# A minibinder against the ribonuclease VapC

Target, ribonuclease VapC from the Terrabacteria group: MLVYADASALVKLVRDEAESGALRSYLEGADLVSSAIVLAEVSRAVRRAATDDPRLPLELLLDRATAVLDAVARIPVDEPLLFSAGAIAEPGLRALDAIHVAAALSISPVDAFVSYDQRQSAAARLSGLRTVTPG

Starting binder, 66 residues: VVDEEEVFREVPDTPEVRKKKRILRTMIENQSKLLPEFQAQGLSREAFDAAAIAFARQFFGLPPRQ

Modelled complex:
């Protein structure tokens, strides 16, 4: 099973959230792919969470983030991909979200596109990706 | 024309590498179908081919050529 997962999904593998159990079960045995931009997005999300809740163990979460990202094949961002992202028909889609949809399309067919961002998931579905939101 | 086999000769034949080879071949095929649109935006065939090789090297953790 080949699964494209965006930063919102990968963060749930780093932090234990309500959907994390269902997500881990769904992804068991899957080949995970994402964009190289998740290297920035996941780290920023973890650091933001620790800023908002000082009780969170930042160093531990950053170590988990490294382990999660090391297990994911990451698509580099280059001009062909960026041109594809710019052509995604949803005009309100943010640039980083468009990069995720374009990256998933570039390696399609995939068995699932997994995101917890409703706008990104909707754009992915309209682009022909099978969207899944475990939990 | 992209020659990703040149990159494949530099990497070991492991299950993980074989998975990444399939992903890369699919990506090159899909992106090649869009080449006329990329050219309309100013990306030359030469730049597309160079980007695909650079992408492949980065995807497999190889140093850049040059």

The site on VapC has two neighboring parts. One is a helical patch around Pro80 and Phe83, preceded by a stretch carrying Ile75, Pro76 and the acidic Asp78 and Glu79. The other is a helix end at Ser106 and Ile107, beside strands bearing Leu2, Asp31 and Val33.

The binder covers this surface mainly with its second and third helices. Along helix 2, Lys19 pairs with target Asp31, while Ile23, Thr26 and Met27 gather around Ile107, and Asn30 hydrogen bonds to the nearby target backbone. Binder Phe38, Gln41, Leu43, Phe48 and Ala51 enclose the Pro80 patch. Farther along helix 3, Phe55, Gln58 and Phe59 follow the target from Ala73 to Pro76.

All structures and binding outcomes here come from a structure prediction model, not from experiment. Each variant is made from, and compared with, the baseline, meaning the best design so far.

## The Pro80 and Phe83 patch

Q41V is predicted to destabilize the complex severely. Gln41, on binder helix 2, lies against target Phe83, and with valine the binder has no reliable placement. A short, branched side chain may fail to reach the ring, and valine also suits a helix less well.

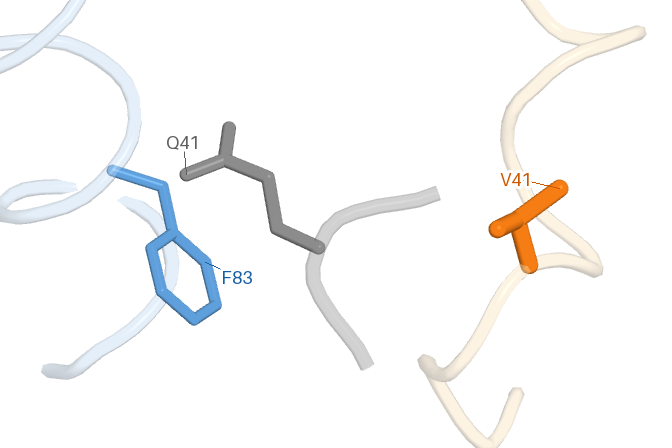
Q41V beside target Phe83, with the variant laid onto the earlier pose, the old side chain gray, the new one orange and the target residue blue. These views use one predicted model apiece and draw its polar contacts as dashes; a bond that most other predictions lack is treated as absent in the text.

F48W is strongly disfavored by the calculation. Phe48 on binder helix 3 rests on target Pro80, a common pairing of an aromatic ring with proline. The tryptophan variant yields no trustworthy binding geometry, perhaps because the larger indole does not fit there.

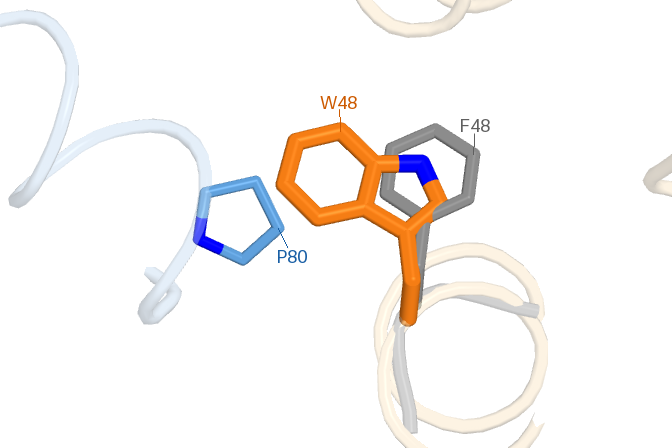
F48W and target Pro80, with the variant superimposed on the earlier pose.

## Helix 2 near Ser106 and Ile107

L24F is predicted to stabilize the complex and becomes the baseline. Neither side chain at this helix 2 position keeps a contact with VapC. Nearby, however, binder Ile23 gains target Leu2, while binder Met27 leaves target Ile75. The benefit therefore looks indirect, possibly through an adjustment in how the helix sits.

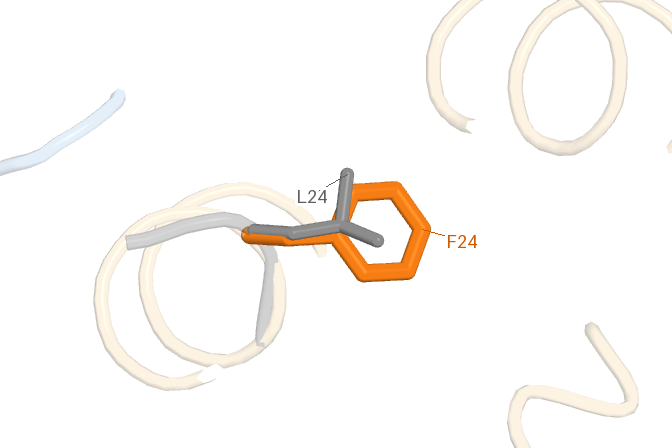
L24F, with no target residue near enough to be drawn.

Q31K is predicted to be very damaging. Binder Gln31 only grazes target Pro80, Leu81, Ser84 and Ser106, yet the lysine variant cannot be placed with confidence. The position lies between the two parts of the site, where a positive charge might be partly buried without adequate compensation.

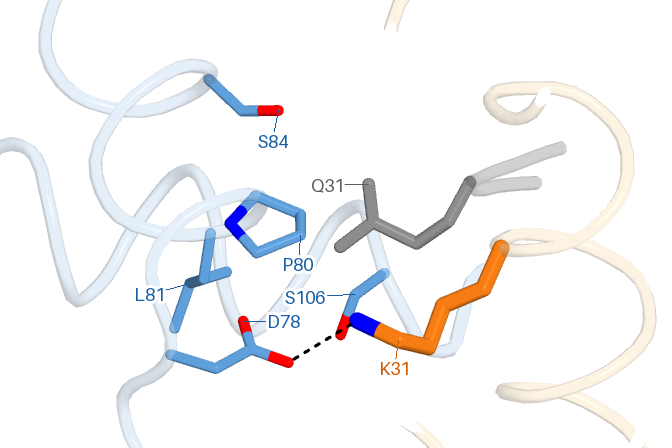
Q31K among target Asp78, Pro80, Leu81, Ser84 and Ser106.

The calculation disfavors M27I. Binder Met27 spans target Ser106 and Ile107, whereas isoleucine keeps only Ile107 and the binder adopts a different pose. Both residues are hydrophobic, so the difference probably lies in methionine's reach and flexibility.

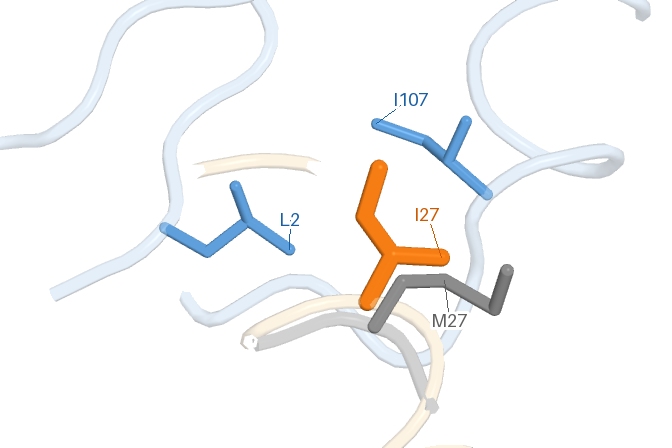
M27I with target Leu2 and Ile107, the old binder laid onto the new pose.

## The aromatics around Pro80 and the Asp31 edge

F38L is predicted to destabilize the complex substantially. Leucine at this helix 2 position still meets target Pro80 and Phe83, as phenylalanine does, while binder Met27 trades target Ser106 for Ile75. These contacts hardly explain so large a loss, though a flat ring may cover the patch more fully than leucine can.

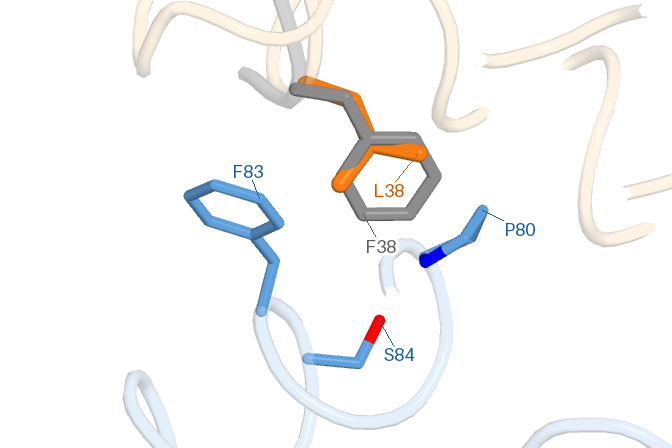
F38L facing target Pro80, Phe83 and Ser84.

F48Y is disfavored by the calculation, though less sharply than tryptophan. The binder's ring stays on target Pro80, so no lost contact accounts for the result. The added hydroxyl gains no hydrogen bond to the target and may be awkward in a snug, nonpolar space.

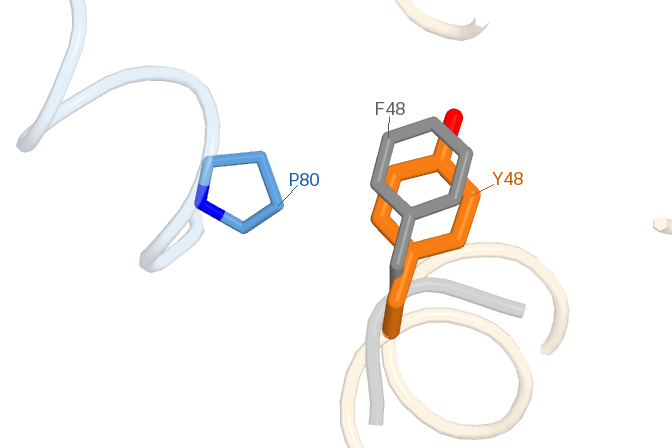
F48Y next to target Pro80.

For K19R, the prediction is a large destabilization. Lys19 on binder helix 2 forms a salt bridge with target Asp31, and arginine leaves the binder's position uncertain. Since the positive charge is retained, the contacts offer no clear reason. Even a conservative substitution can fare badly.

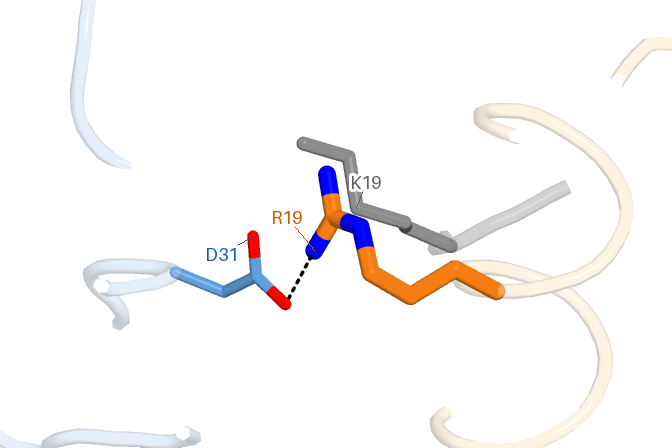
K19R opposite target Asp31.

F38I is predicted to be highly damaging. Where binder Phe38 covers target Pro80 and Phe83, isoleucine gives no dependable model of the complex. Taken with leucine, this suggests that hydrophobicity alone is insufficient here, and branching near the backbone may also strain the helix.

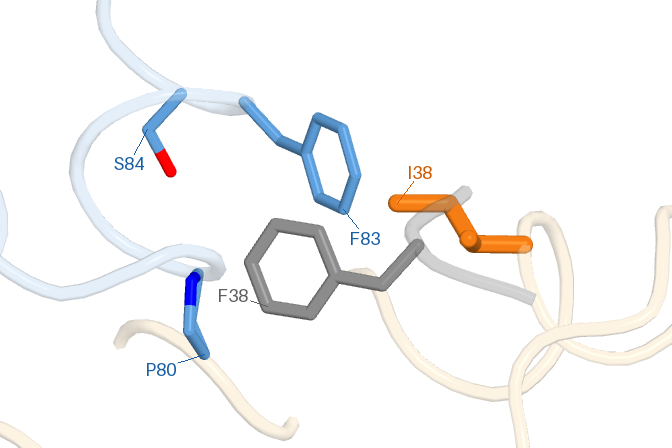
F38I laid onto the earlier pose, with target Pro80, Phe83 and Ser84.

F38Y is predicted to be tolerated, with no real change, so the baseline keeps Phe38. Tyrosine preserves the contacts with target Pro80 and Phe83 and adds a hydrogen bond to Ser84, while binder Met27 loses target Ile107. The aromatic ring appears to be what this position needs, and the extra hydrogen bond brings no net gain.

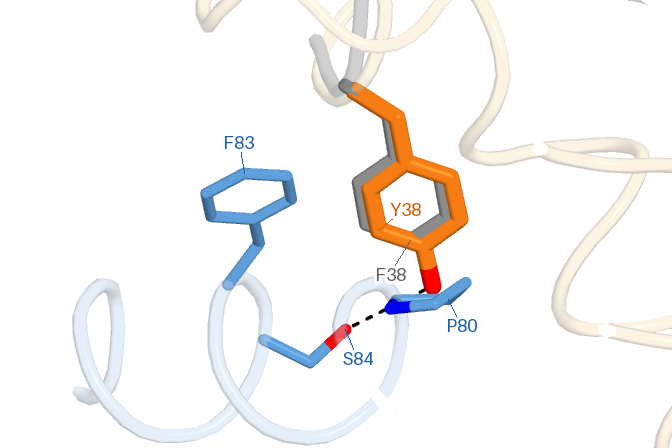
F38Y against target Pro80, Phe83 and Ser84.

## The Pro76 loop and the binder's N terminus

F55S is strongly favored by the calculation and joins L24F in the baseline. On binder helix 3, phenylalanine lies across target Ile75 and Pro76. Serine gives up Ile75, keeps Pro76 and hydrogen bonds to Asp78. A small hydroxyl plausibly suits this acidic loop better than a bulky ring, although the new bond and the reduced bulk cannot be credited separately.

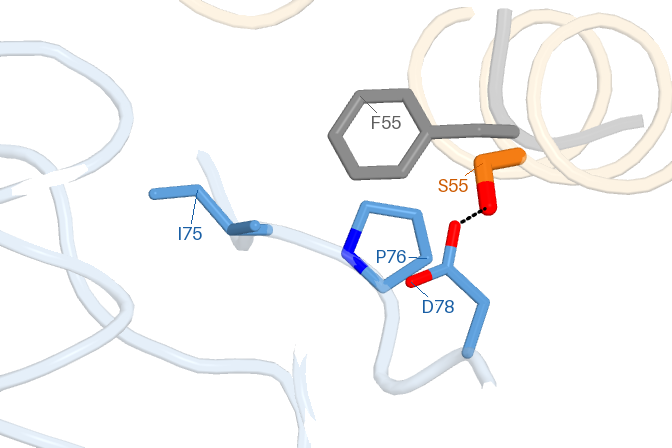
F55S alongside target Ile75, Pro76 and Asp78.

V1S is predicted to be advantageous and is carried forward too. The binder's first residue has no persistent contact with VapC as either valine or serine. Elsewhere, Leu43 in the binder's loop picks up target Glu79. A polar residue may suit an exposed terminus, but the contacts do not show how the effect arises.

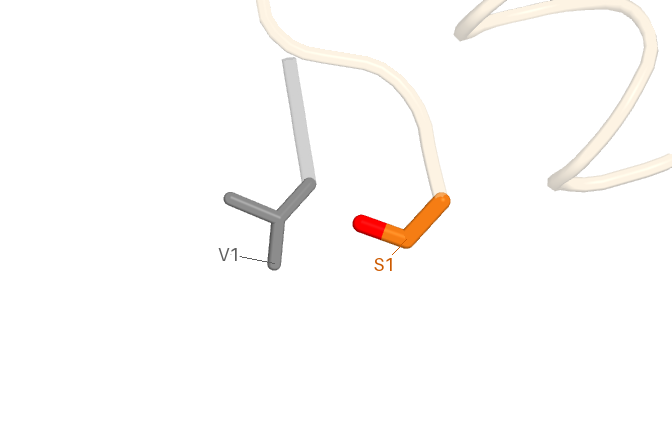
V1S, with the old binder laid onto the new pose and no target residue close enough to draw.

## Along both interface helices

K19I comes out neutral in the calculation, and Lys19 stays. Isoleucine still touches target Asp31 but cannot form the salt bridge. That ion pair thus seems dispensable, as is often true at an interface edge where water competes for both charges.

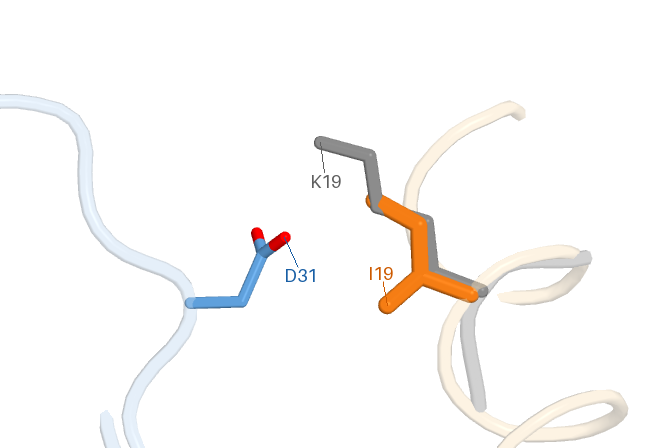
K19I beside target Asp31.

F48A is predicted to destabilize the complex greatly. Trimming the binder's ring to a methyl group removes its contact with target Pro80, and nothing replaces it. With tryptophan and tyrosine also disfavored, the position seems closely matched to the size and nonpolar character of phenylalanine.

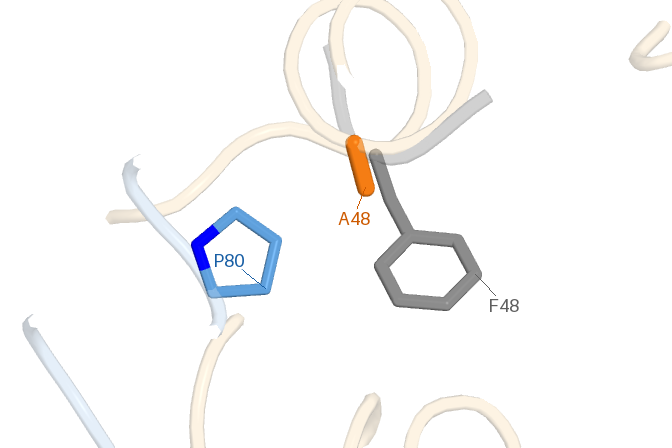
F48A near target Pro80.

The calculation heavily disfavors I23A. Ile23 on binder helix 2 bridges target Leu2 and Ile107, whereas alanine merely brushes Ile107. The likely cost is a gap in the hydrophobic packing on this side of the site.

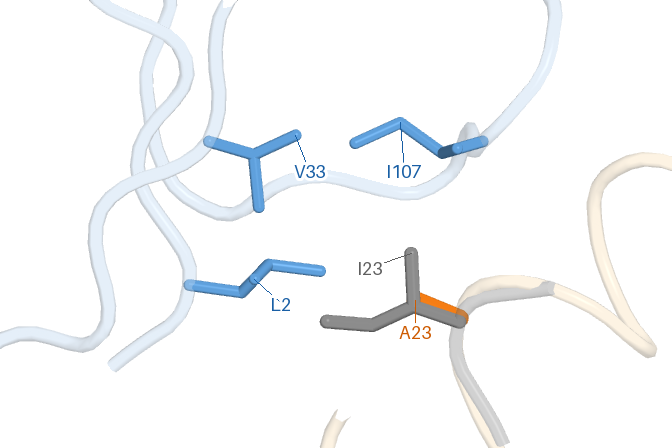
I23A with target Leu2, Val33 and Ile107.

S55Y is predicted to be severely damaging. Tyrosine restores the contact with target Ile75 and keeps Pro76, but loses the hydrogen bond to Asp78. Binder Met27 also parts from target Ser106, and binder Ala51 from Asp78. Both aromatics tried here fare much worse than serine, suggesting that a large ring keeps the binder from seating closely.

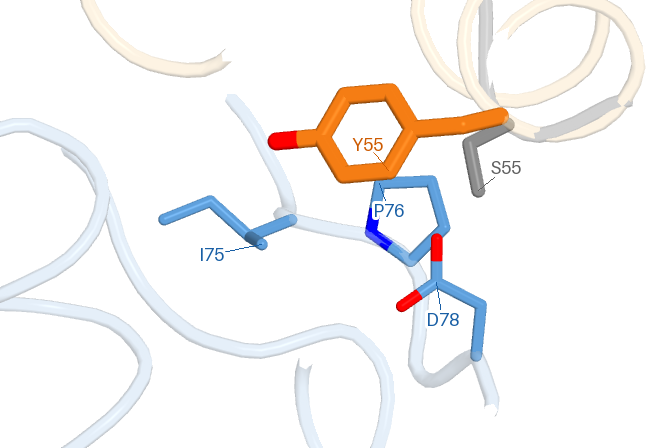
S55Y by target Ile75, Pro76 and Asp78.

E29D leaves the predicted stability about where it is and is not adopted. Neither acid at this position on binder helix 2 makes lasting contact with VapC, which may be why shortening the side chain while keeping its charge matters little.

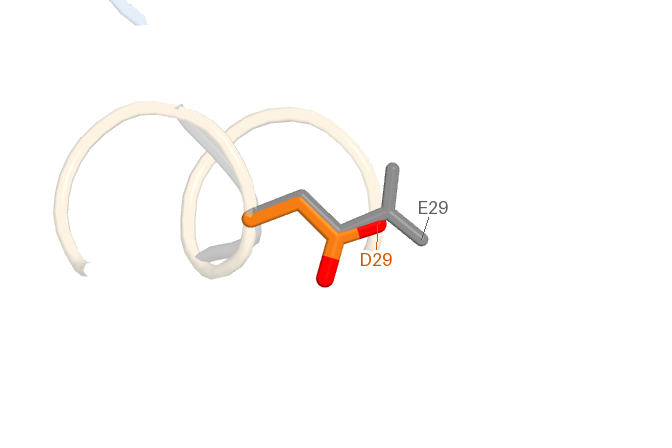
E29D, with no target residue within drawing distance.

A51K is predicted to destabilize the complex. Ala51 on binder helix 3 nestles against target Asp78 and Pro80. Lysine exchanges those contacts for a salt bridge with target Glu79, which binder Leu43 then no longer touches. The new charge pair apparently does not repay the loss of close packing.

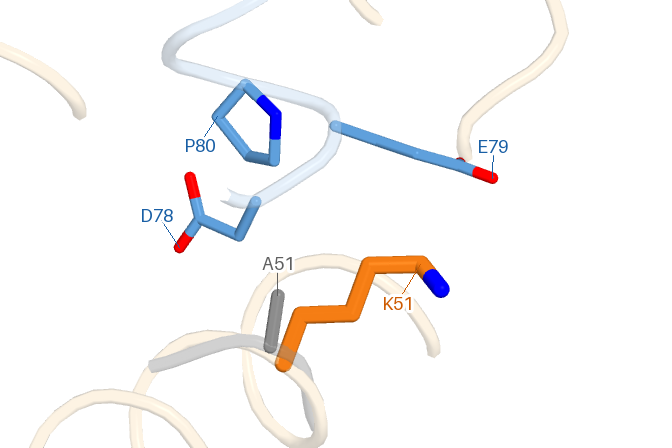
A51K amid target Asp78, Glu79 and Pro80.

K19F is predicted to be tolerated, without improvement, and the baseline is unchanged. The ring forfeits the salt bridge but contacts target Leu2 and Val33 as well as Asp31, while binder Met27 loses target Ile107. These changes may offset one another. That so bulky a residue is accepted also argues against size alone as the trouble with arginine.

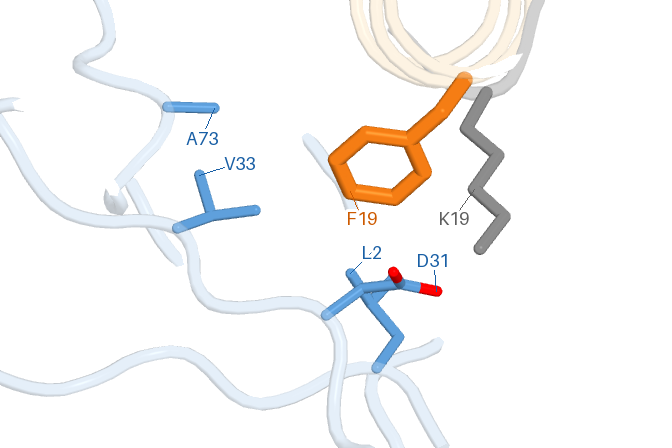
K19F with target Leu2, Asp31, Val33 and Ala73.

## The whole interface

The highest-ranked design carries V1S, L24F and F55S. The calculation favors it strongly over the start, and its interface is modelled with confidence.

Final binder: SVDEEEVFREVPDTPEVRKKKRIFRTMIENQSKLLPEFQAQGLSREAFDAAAIASARQFFGLPPRQ

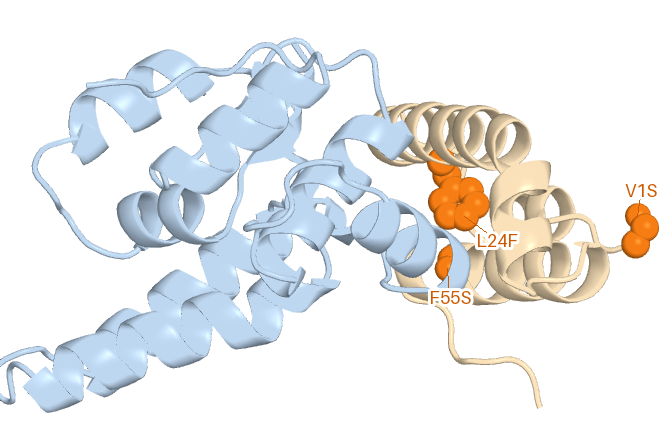
The final complex, with VapC pale blue, the binder pale orange and the side chains that differ from the start as orange spheres.

The predictions favor a binder that fits closely around two largely hydrophobic patches. Over target Pro80 and Phe83, they call for an aromatic ring at binder position 38, either phenylalanine or tyrosine, and specifically phenylalanine at 48. Glutamine is preferred to valine at 41, and compact alanine to lysine at 51. Around target Leu2, Ser106 and Ile107, they favor the bulk of binder Ile23 and the flexible reach of Met27. Binder Thr26, Asn30, Leu43, Gln58 and Phe59 also line the modelled interface, but no variant tests them.

Beside target Pro76 and Asp78, the preference is for a small hydrogen bond donor, serine, at binder position 55. Phe24 and Ser1 are favored without steady target contacts of their own. Binder position 19 accepts lysine, isoleucine or phenylalanine, though not arginine.

The calculations argue against aliphatic replacements for the binder's rings at 38 and 48, truncation at 23, lysine at 31 and an aromatic ring at 55. On this surface, an added hydrogen bond or salt bridge does not by itself improve predicted binding, and the fit of the side chain that carries it seems to matter at least as much.